# Shaping a minibinder for a Fusobacterium EndoU domain

The target is a bacterial EndoU nuclease domain-containing protein from Fusobacterium, and the starting design is a helical minibinder of 65 residues. Every structure and outcome here is a computational prediction, and none comes from an assay.

Target: MDLLKAFKRVEDEKNYYYSKLTTTMEIGGVKFRFFPSIEYALNERAAEELQKNPLTMPIEMQEHIFGEIKRLRNGTIRATGGHAVSDQVKISDIINIQYNNVFQAKVEIYDPVTNQFILKSNNNGISTLFPLYWTRERVLIEAESAFKNKKTHSDINRLNQGYDEGKTKSGTKVDIGRKRLFPQENQ

Starting design: MLYSKQEVLQELRTMKNAFPDFAKENGIDFDKIIKQVEKMDDLEKINKIIEEVVKKFFEYEKRKK

Modelled complex:
């Protein structure tokens, strides 16, 4: 399913949705519940904020969120990141959804050189993703807020793996490495 | 199906942080509402609170040009 088309359709029917106050988006038999008026306003404010304030996150961190293809000298191709659904990141097999609509799924990342989607190379292809209804701008602004307020990780195992922790403006917890940022599992 | 207390509290905290203009212009004290919901056990009444806040938010967003 094309998530961008689903969001545009919901916005076009905005008055209808307000008669229900909440809505359910179903992807692959899995339901995401949210308040459209609130989440669409947050998406709009994120787009406005991005126009006013350049991001301070390293560019490689931003690219990792939306999936990277790395080519090694030995010819190996590695697909990494992919923490937000987009035209570059496809999902299948949704495994788990948390109460804040952060979810786990198998992801494939677009390789523009081969014009193919490649299964994420680690963790059996499983990624933890920001909510489906967050726009690209929303993901970037929320991640930026967590990055600017990052602190020493409270979990010693994650700290030893090189991660700090952060929390986005909307309360989503993230792990923050040198070149990576992604929502935490099991929030 | 009703939202859980945790889901409602998260949404209220999100609105507090993201929409100070809405709170100010409509006389909404999110800290007071959050403390109230934290002490409640009746899920139907908890959901009614967030529904009323969301209705006010929708009306506020419609009035903005």
């Amino acid at each position: 399913m094309d998530l961008l088309k689903a969001f545009k359709r919901v916005e076009d029917e905005k008055n209808y949705y307000y008669s229900k106050l909440t809505t359910t988006m179903e992807i692959g038999g899995v339901k995401f519940r949210f308040f459209p008026s609130i989440e669409y306003a947050l998406n709009e404010r994120a787009a406005e904020e991005l126009q006013k304030n350049p991001l301070t996150m390293p560019i490689e961190m931003q690219e990792h969120i939306f999936g990277e293809i790395k080519r090694l000298r030995n010819g190996t191709i590695r697909a990494t990141g992919g923490h937000a659904v987009s035209d570059q990141v496809k999902i299948s097999d949704i495994i788990n959804i948390q109460y804040n609509n952060v979810f786990q799924a198998k992801v494939e990342i677009y390789d523009p050189v081969t014009n193919q989607f490649i299964l994420k190379s680690n963790n059996n292809g499983i990624s933890t993703l920001f909510p489906l209804y967050w726009t690209r701008e929303r993901v970037l602004i929320e991640a930026e807020s967590a990055f600017k307020n990052k602190k020493t990780h409270s979990d010693i195992n994650r700290l030893n793996q090189g991660y700090d922790e952060g929390k986005t403006k909307s309360g989503t917890k993230v792990d923050i490495g040198r070149k990576r940022l992604f929502p935490q599992e099991n929030q | 199906m009703l939202y859980s207390k945790q889901e409602v509290l998260q949404e209220l905290r999100t609105m507090k942080n993201a929409f100070p203009d809405f709170a100010k212009e409509n006389g909404i004290d999110f800290d007071k509402i959050i403390k109230q919901v934290e002490k409640m056990d009746d899920l139907e009444k908890i959901n009614k609170i967030i529904e009323e806040v969301v209705k006010k938010f929708f009306e506020y967003e419609k009035r903005k040009k």

The binder meets the target mainly through its first and fourth helices. Binder M15, F19, I50, V54 and F57 cover a hydrophobic stretch formed by target L21, F35, I38, A41 and L42. Around it, binder E7 and D21 form salt bridges with target R33 and R45, while the first helix also reaches the target loops carrying Y99 and S170.

## Round 1: A18H

Binder A18, in the first helix, only grazes target L42 and R45. The predicted call on A18H is that it enhances binding, and the change is carried forward.

The histidine rests against target L42 and K169, hydrogen bonds to S170 and makes a backbone hydrogen bond with R45. Its polar ring probably bridges a gap that alanine is too small to fill.

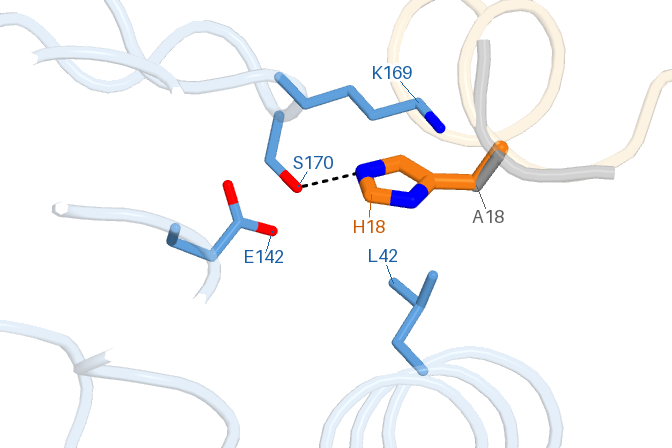
A18H near target L42, E142, K169 and S170, with the old side chain gray, the new one orange and target residues blue. Only one of the repeated predictions is pictured each time, with dashes for its possible hydrogen bonds; the description keeps to bonds found in a majority of the models.

## Round 2: E7D

Binder E7 pairs with target R33 and touches Y99. Engineered into the best design so far, E7D is predicted to loosen binding.

Aspartate keeps the Y99 contact but loses the salt bridge. The charge is the same, so the shorter reach is the likely problem.

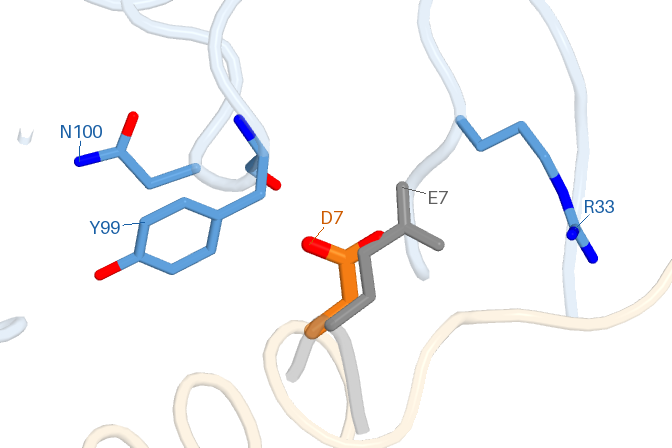
E7D with target R33, Y99 and N100.

## Round 3: H18D and F19V

Binder H18 lies between target L42 and the K169 loop, and its neighbor F19 covers target A41, L42 and R45. Compared with the best design so far, the binder carrying H18D and F19V shows a large loss of predicted affinity.

The model cannot place it reliably. Removing both rings plausibly strips the cover from target L42, though either change could be responsible.

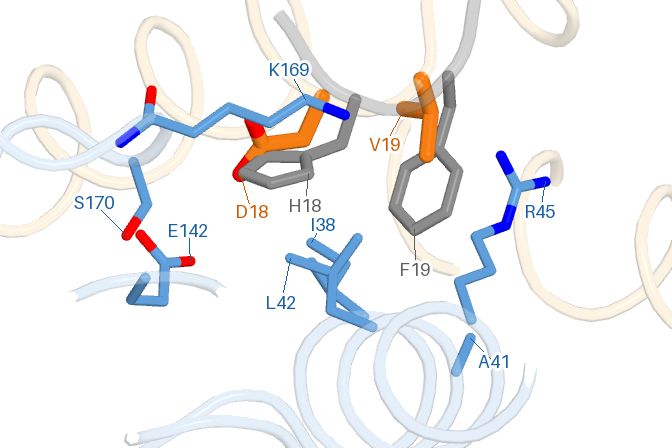
H18D and F19V with target I38, A41, L42, R45, E142, K169 and S170.

## Round 4: Y3D

Binder Y3, in the opening loop, hydrogen bonds to target T22 and leans on T22, R33 and F35. Y3D comes out with essentially no effect on predicted binding, so tyrosine stays.

D3 takes over the salt bridge to target R33 from binder E7. Binder L2 loses its backbone bond to R33 but now touches target F35, and the backbone of binder M1 bonds to T22. This rearrangement seems to compensate for the missing ring.

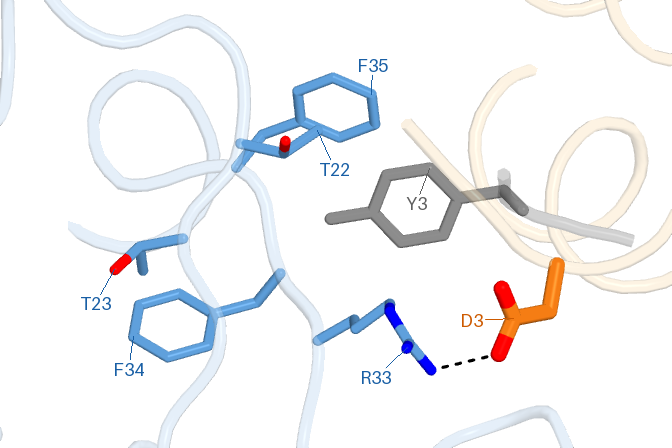
Y3D with target T22, T23, R33, F34 and F35.

## Round 5: I50K and F58M

In the fourth helix, binder I50 touches target F35 and binder F58 touches target S37. Together, I50K and F58M weaken modelled binding.

No dependable binding arrangement emerges. A charged lysine may sit poorly beside target F35, but its effect cannot be separated from the methionine's.

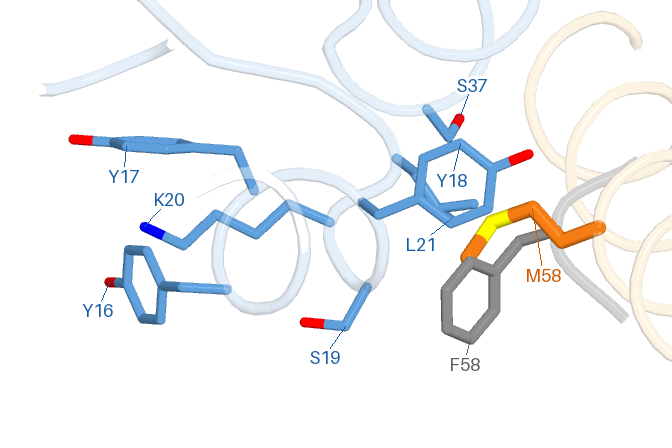
F58M with target Y16, Y17, Y18, S19, K20, L21 and S37.

## Round 6: E7L

This round replaces binder E7, the partner of target R33 and Y99, with leucine. Against the best design so far, expected affinity falls sharply.

The binder's position becomes uncertain. Leucine cannot pair with arginine, which fits the idea from E7D that this position needs a negative charge with enough reach.

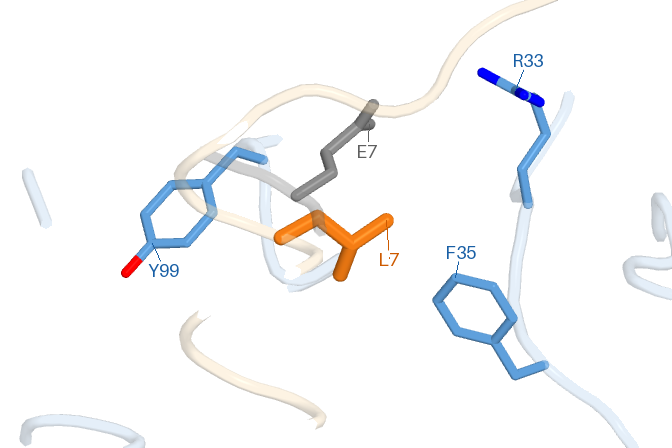
E7L with target R33, F35 and Y99.

## Round 7: V54T and F58I

Binder V54 nestles among target L21, F35 and I38, while binder F58 meets target S37. The prediction for V54T with F58I is reduced binding.

The model settles on no convincing complex. Threonine resembles valine in shape but brings a hydroxyl into oily surroundings, a plausible cost that this pair does not isolate.

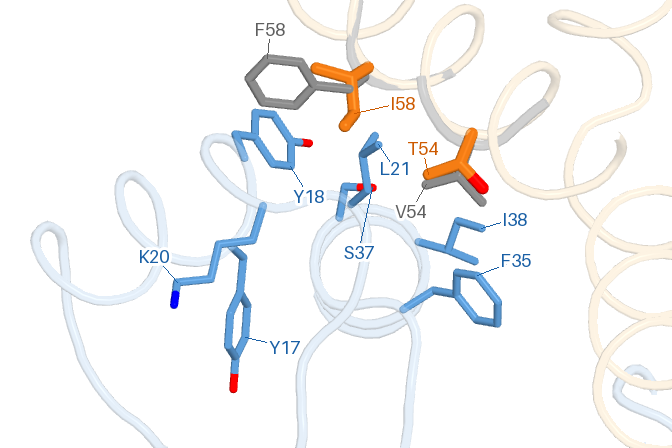
V54T and F58I with target Y17, Y18, K20, L21, F35, S37 and I38.

## Round 8: E11Y

Binder E11 touches target F35 and lies near another negative charge, target E39. Built into the best design so far, E11Y is predicted to tighten binding greatly, and it is kept.

The tyrosine lies against target F35, I38 and E39, hydrogen bonding to E39 and the F35 backbone. It probably helps both by replacing repulsion with hydrogen bonds and by covering hydrophobic surface with its ring.

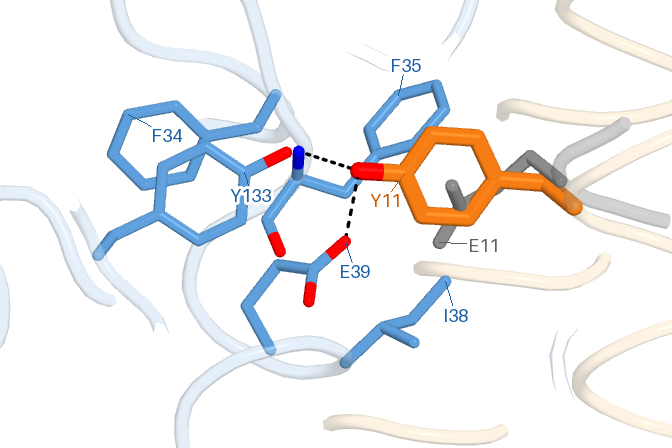
E11Y with target F34, F35, I38, E39 and Y133.

## Round 9: M15F

Binder M15 rests on target I38. Relative to the best design so far, the M15F binder shows a steep drop in computed affinity.

Its placement is no longer trustworthy. Both side chains are hydrophobic, so shape is the likely issue: a rigid ring may not fit where flexible methionine does.

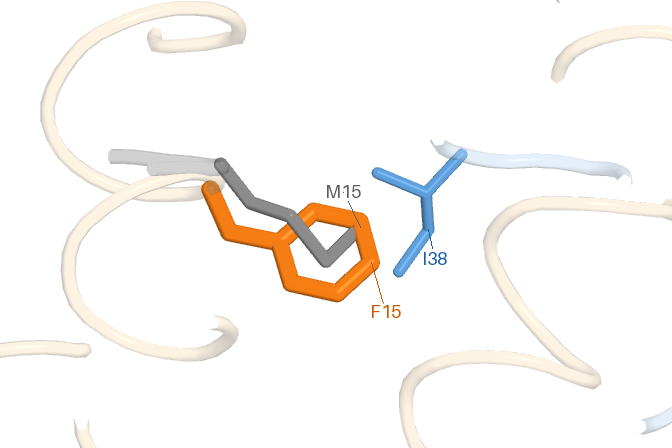
M15F with target I38.

## Round 10: D21P and K55E

Binder D21, in the second helix, pairs with target R45, and binder K55 touches target L21. The predicted verdict on D21P with K55E is weaker binding.

Proline makes no lasting target contact, E55 just brushes target Y17, and binder E51 leaves target L21. The lost salt bridge and the thinner cover on L21 could both contribute.

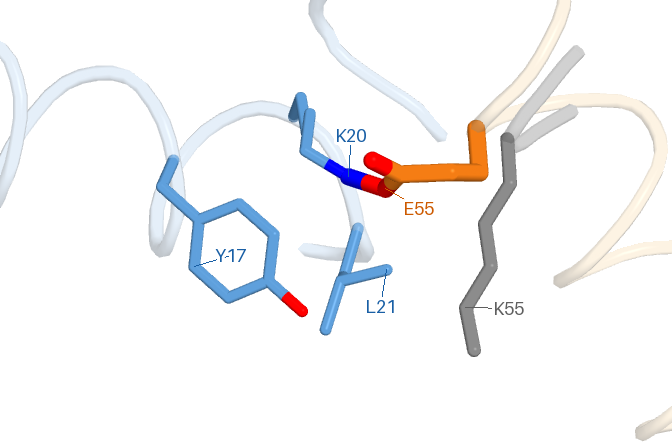
K55E with target Y17, K20 and L21.

## Round 11: Q6Y and N17R

Binder Q6 touches target Y99, while binder N17 lies against target K169 and bonds to its backbone. Introduced together, Q6Y and N17R loosen modelled binding considerably.

Both new residues keep those contacts, and binder T14 gains one with target L42. However, binder H18 loses hydrogen bonds to target E142 and S170, and binder D21 loses its bridge to target R45. The larger side chains may unsettle this region, though neither is tested alone.

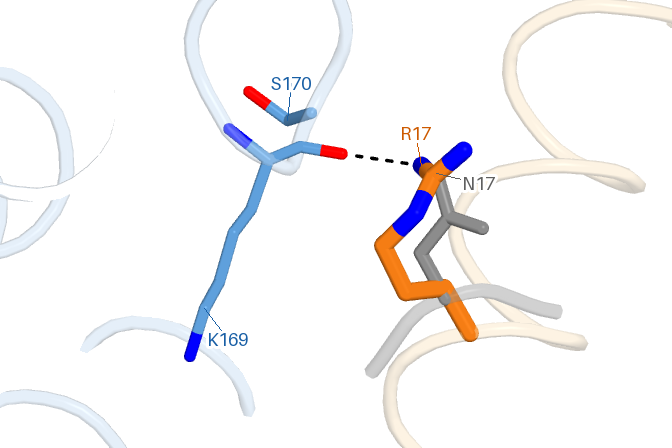
N17R with target K169 and S170.

## Round 12: E7D

E7D is now tried with binder Y11 in place, and E7 still contacts target R33 and Y99. Compared with the best design so far, predicted affinity is much lower.

Aspartate again touches Y99 and misses R33. Binder Q10 gains a hydrogen bond to target Y99, but binder H18 loses its bond to target E142, and binder E61 its salt bridge to target R45. Reach again appears to matter.

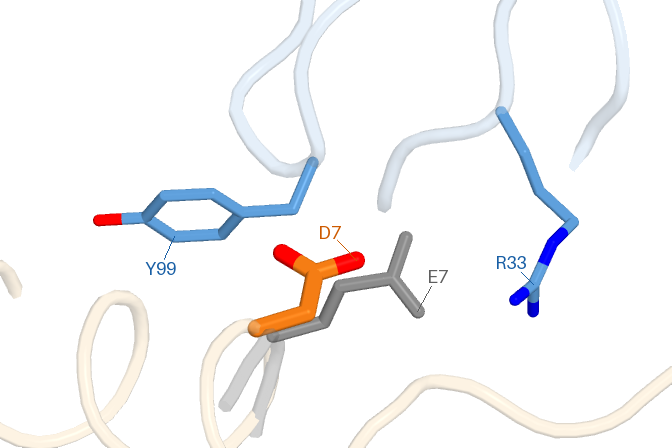
E7D with target R33 and Y99.

## Round 13: E51P

Binder E51 touches target L21 from the fourth helix. The computed result for E51P is a large reduction in binding.

Proline has no stable target contact. Binder V54 and F58 pick up target Y18 and K14, respectively, while binder Y3 loses its hydrogen bond to target T22 and binder Y11 loses those to target F35 and E39. Proline may distort the helix and shift the whole binder.

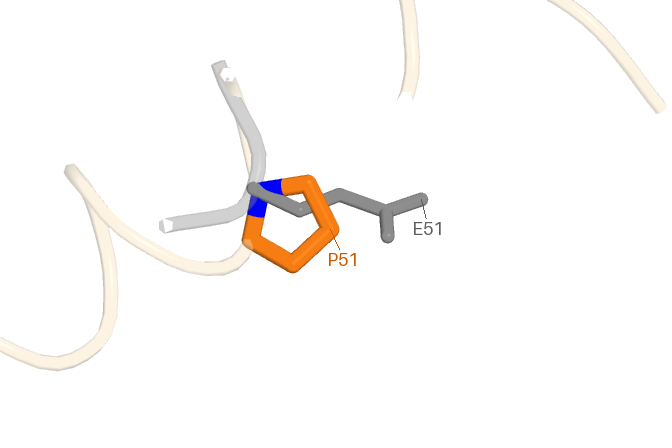
E51P, with the old binder laid onto the new pose and no target residue close enough to draw.

## Round 14: F58I and K64R

Binder F58 lies against target Y18 and S37, and binder K64 sits near the like-charged target R45. Added to the best design so far, F58I and K64R are predicted to tighten binding, and both are carried forward.

Isoleucine touches the same residues, and arginine remains near R45, so the contacts do not explain the gain. The result does hint that V54T was the liability in round 7.

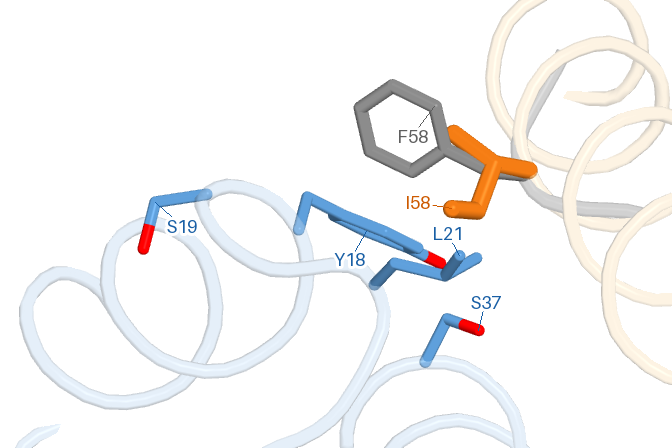
F58I with target Y18, S19, L21 and S37.

## Round 15: Y3F

Binder Y3 touches target T22, R33 and F35, with hydrogen bonds to T22 and the F34 backbone. Next to the best design so far, the Y3F binder shows about the same predicted affinity, and Y3 remains.

Phenylalanine contacts all these residues without the hydrogen bonds, suggesting the hydroxyl adds little.

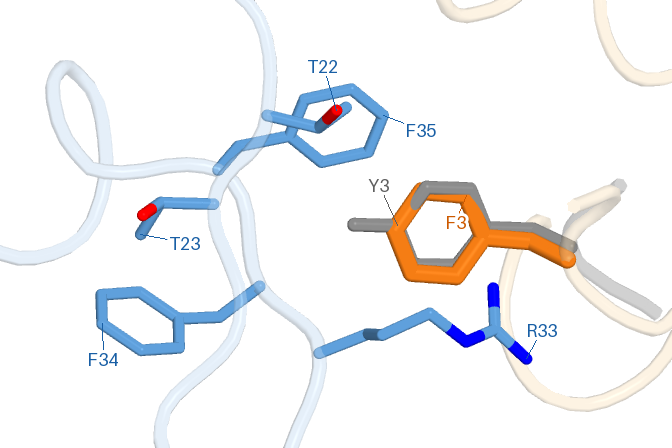
Y3F with target T22, T23, R33, F34 and F35.

## Round 16: R64L

Binder R64 sits close to the positive target R45. The predicted call on R64L is no real change in binding, so arginine stays.

Leucine makes no persistent target contact. Binder F19 gains target I38 and binder E61 bonds to target Y18, while binder H18 loses its bond to target E142. The charge at position 64 appears to matter little.

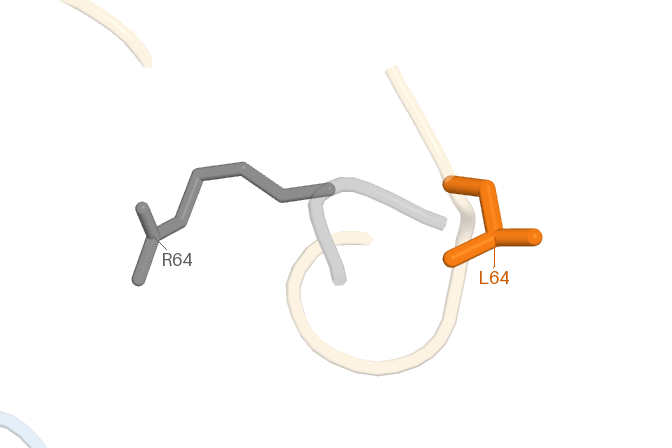
R64L, with the old binder laid onto the new pose and no target residue near enough to show.

## Round 17: Y3F and Q6K

Binder Y3 lies on the target strands around T22 and R33, and binder Q6 touches target Y99. Combined, Y3F and Q6K roughly preserve modelled binding, and neither is adopted.

F3 again keeps the ring contacts, K6 still meets target Y99, and binder Q10 gains a hydrogen bond to the target S170 backbone. Lysine's long, flexible chain seems able to stand in for glutamine.

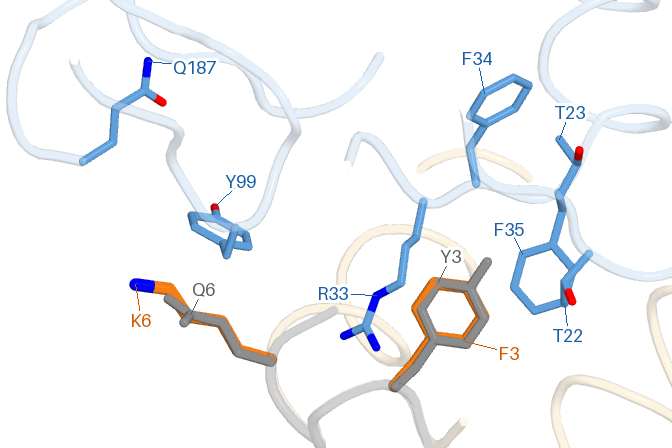
Y3F and Q6K with target T22, T23, R33, F34, F35, Y99 and Q187.

## What this target wants from a binder

The best design overall carries A18H, E11Y, F58I and K64R. Its interface is modelled with confidence, and its predicted binding is far stronger than the starting design's.

Final design: MLYSKQEVLQYLRTMKNHFPDFAKENGIDFDKIIKQVEKMDDLEKINKIIEEVVKKFIEYEKRRK

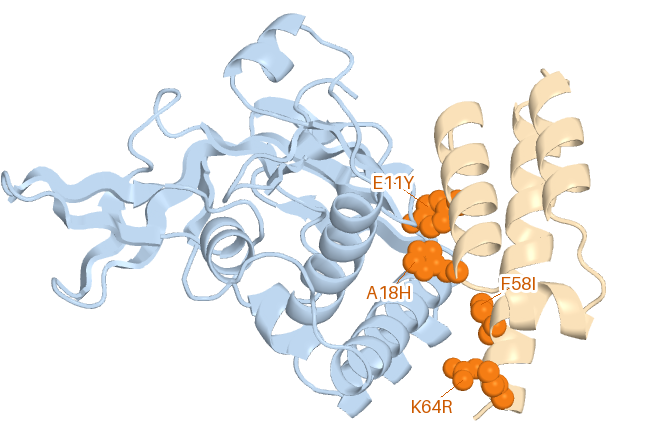
The final complex, with the target pale blue, the binder pale orange and side chains that differ from the start as orange spheres.

The predictions favor rings that both cover surface and hydrogen bond: tyrosine at binder position 11, facing target F35, I38 and E39, and histidine at 18, between target L42, E142 and S170. They favor glutamate at binder position 7, long enough to reach target R33, and methionine over phenylalanine at 15, against target I38.

Paired changes give less certain support for keeping binder F19, I50 and V54 on the hydrophobic stretch, D21 opposite target R45, and isoleucine at 58 beside target Y18 and S37. Binder positions 3 and 64 look tolerant.

In the binder, the predictions argue against shortening or neutralizing E7, leaving an acid at 11 beside target E39, putting proline at 51, and enlarging positions 6 and 17 together.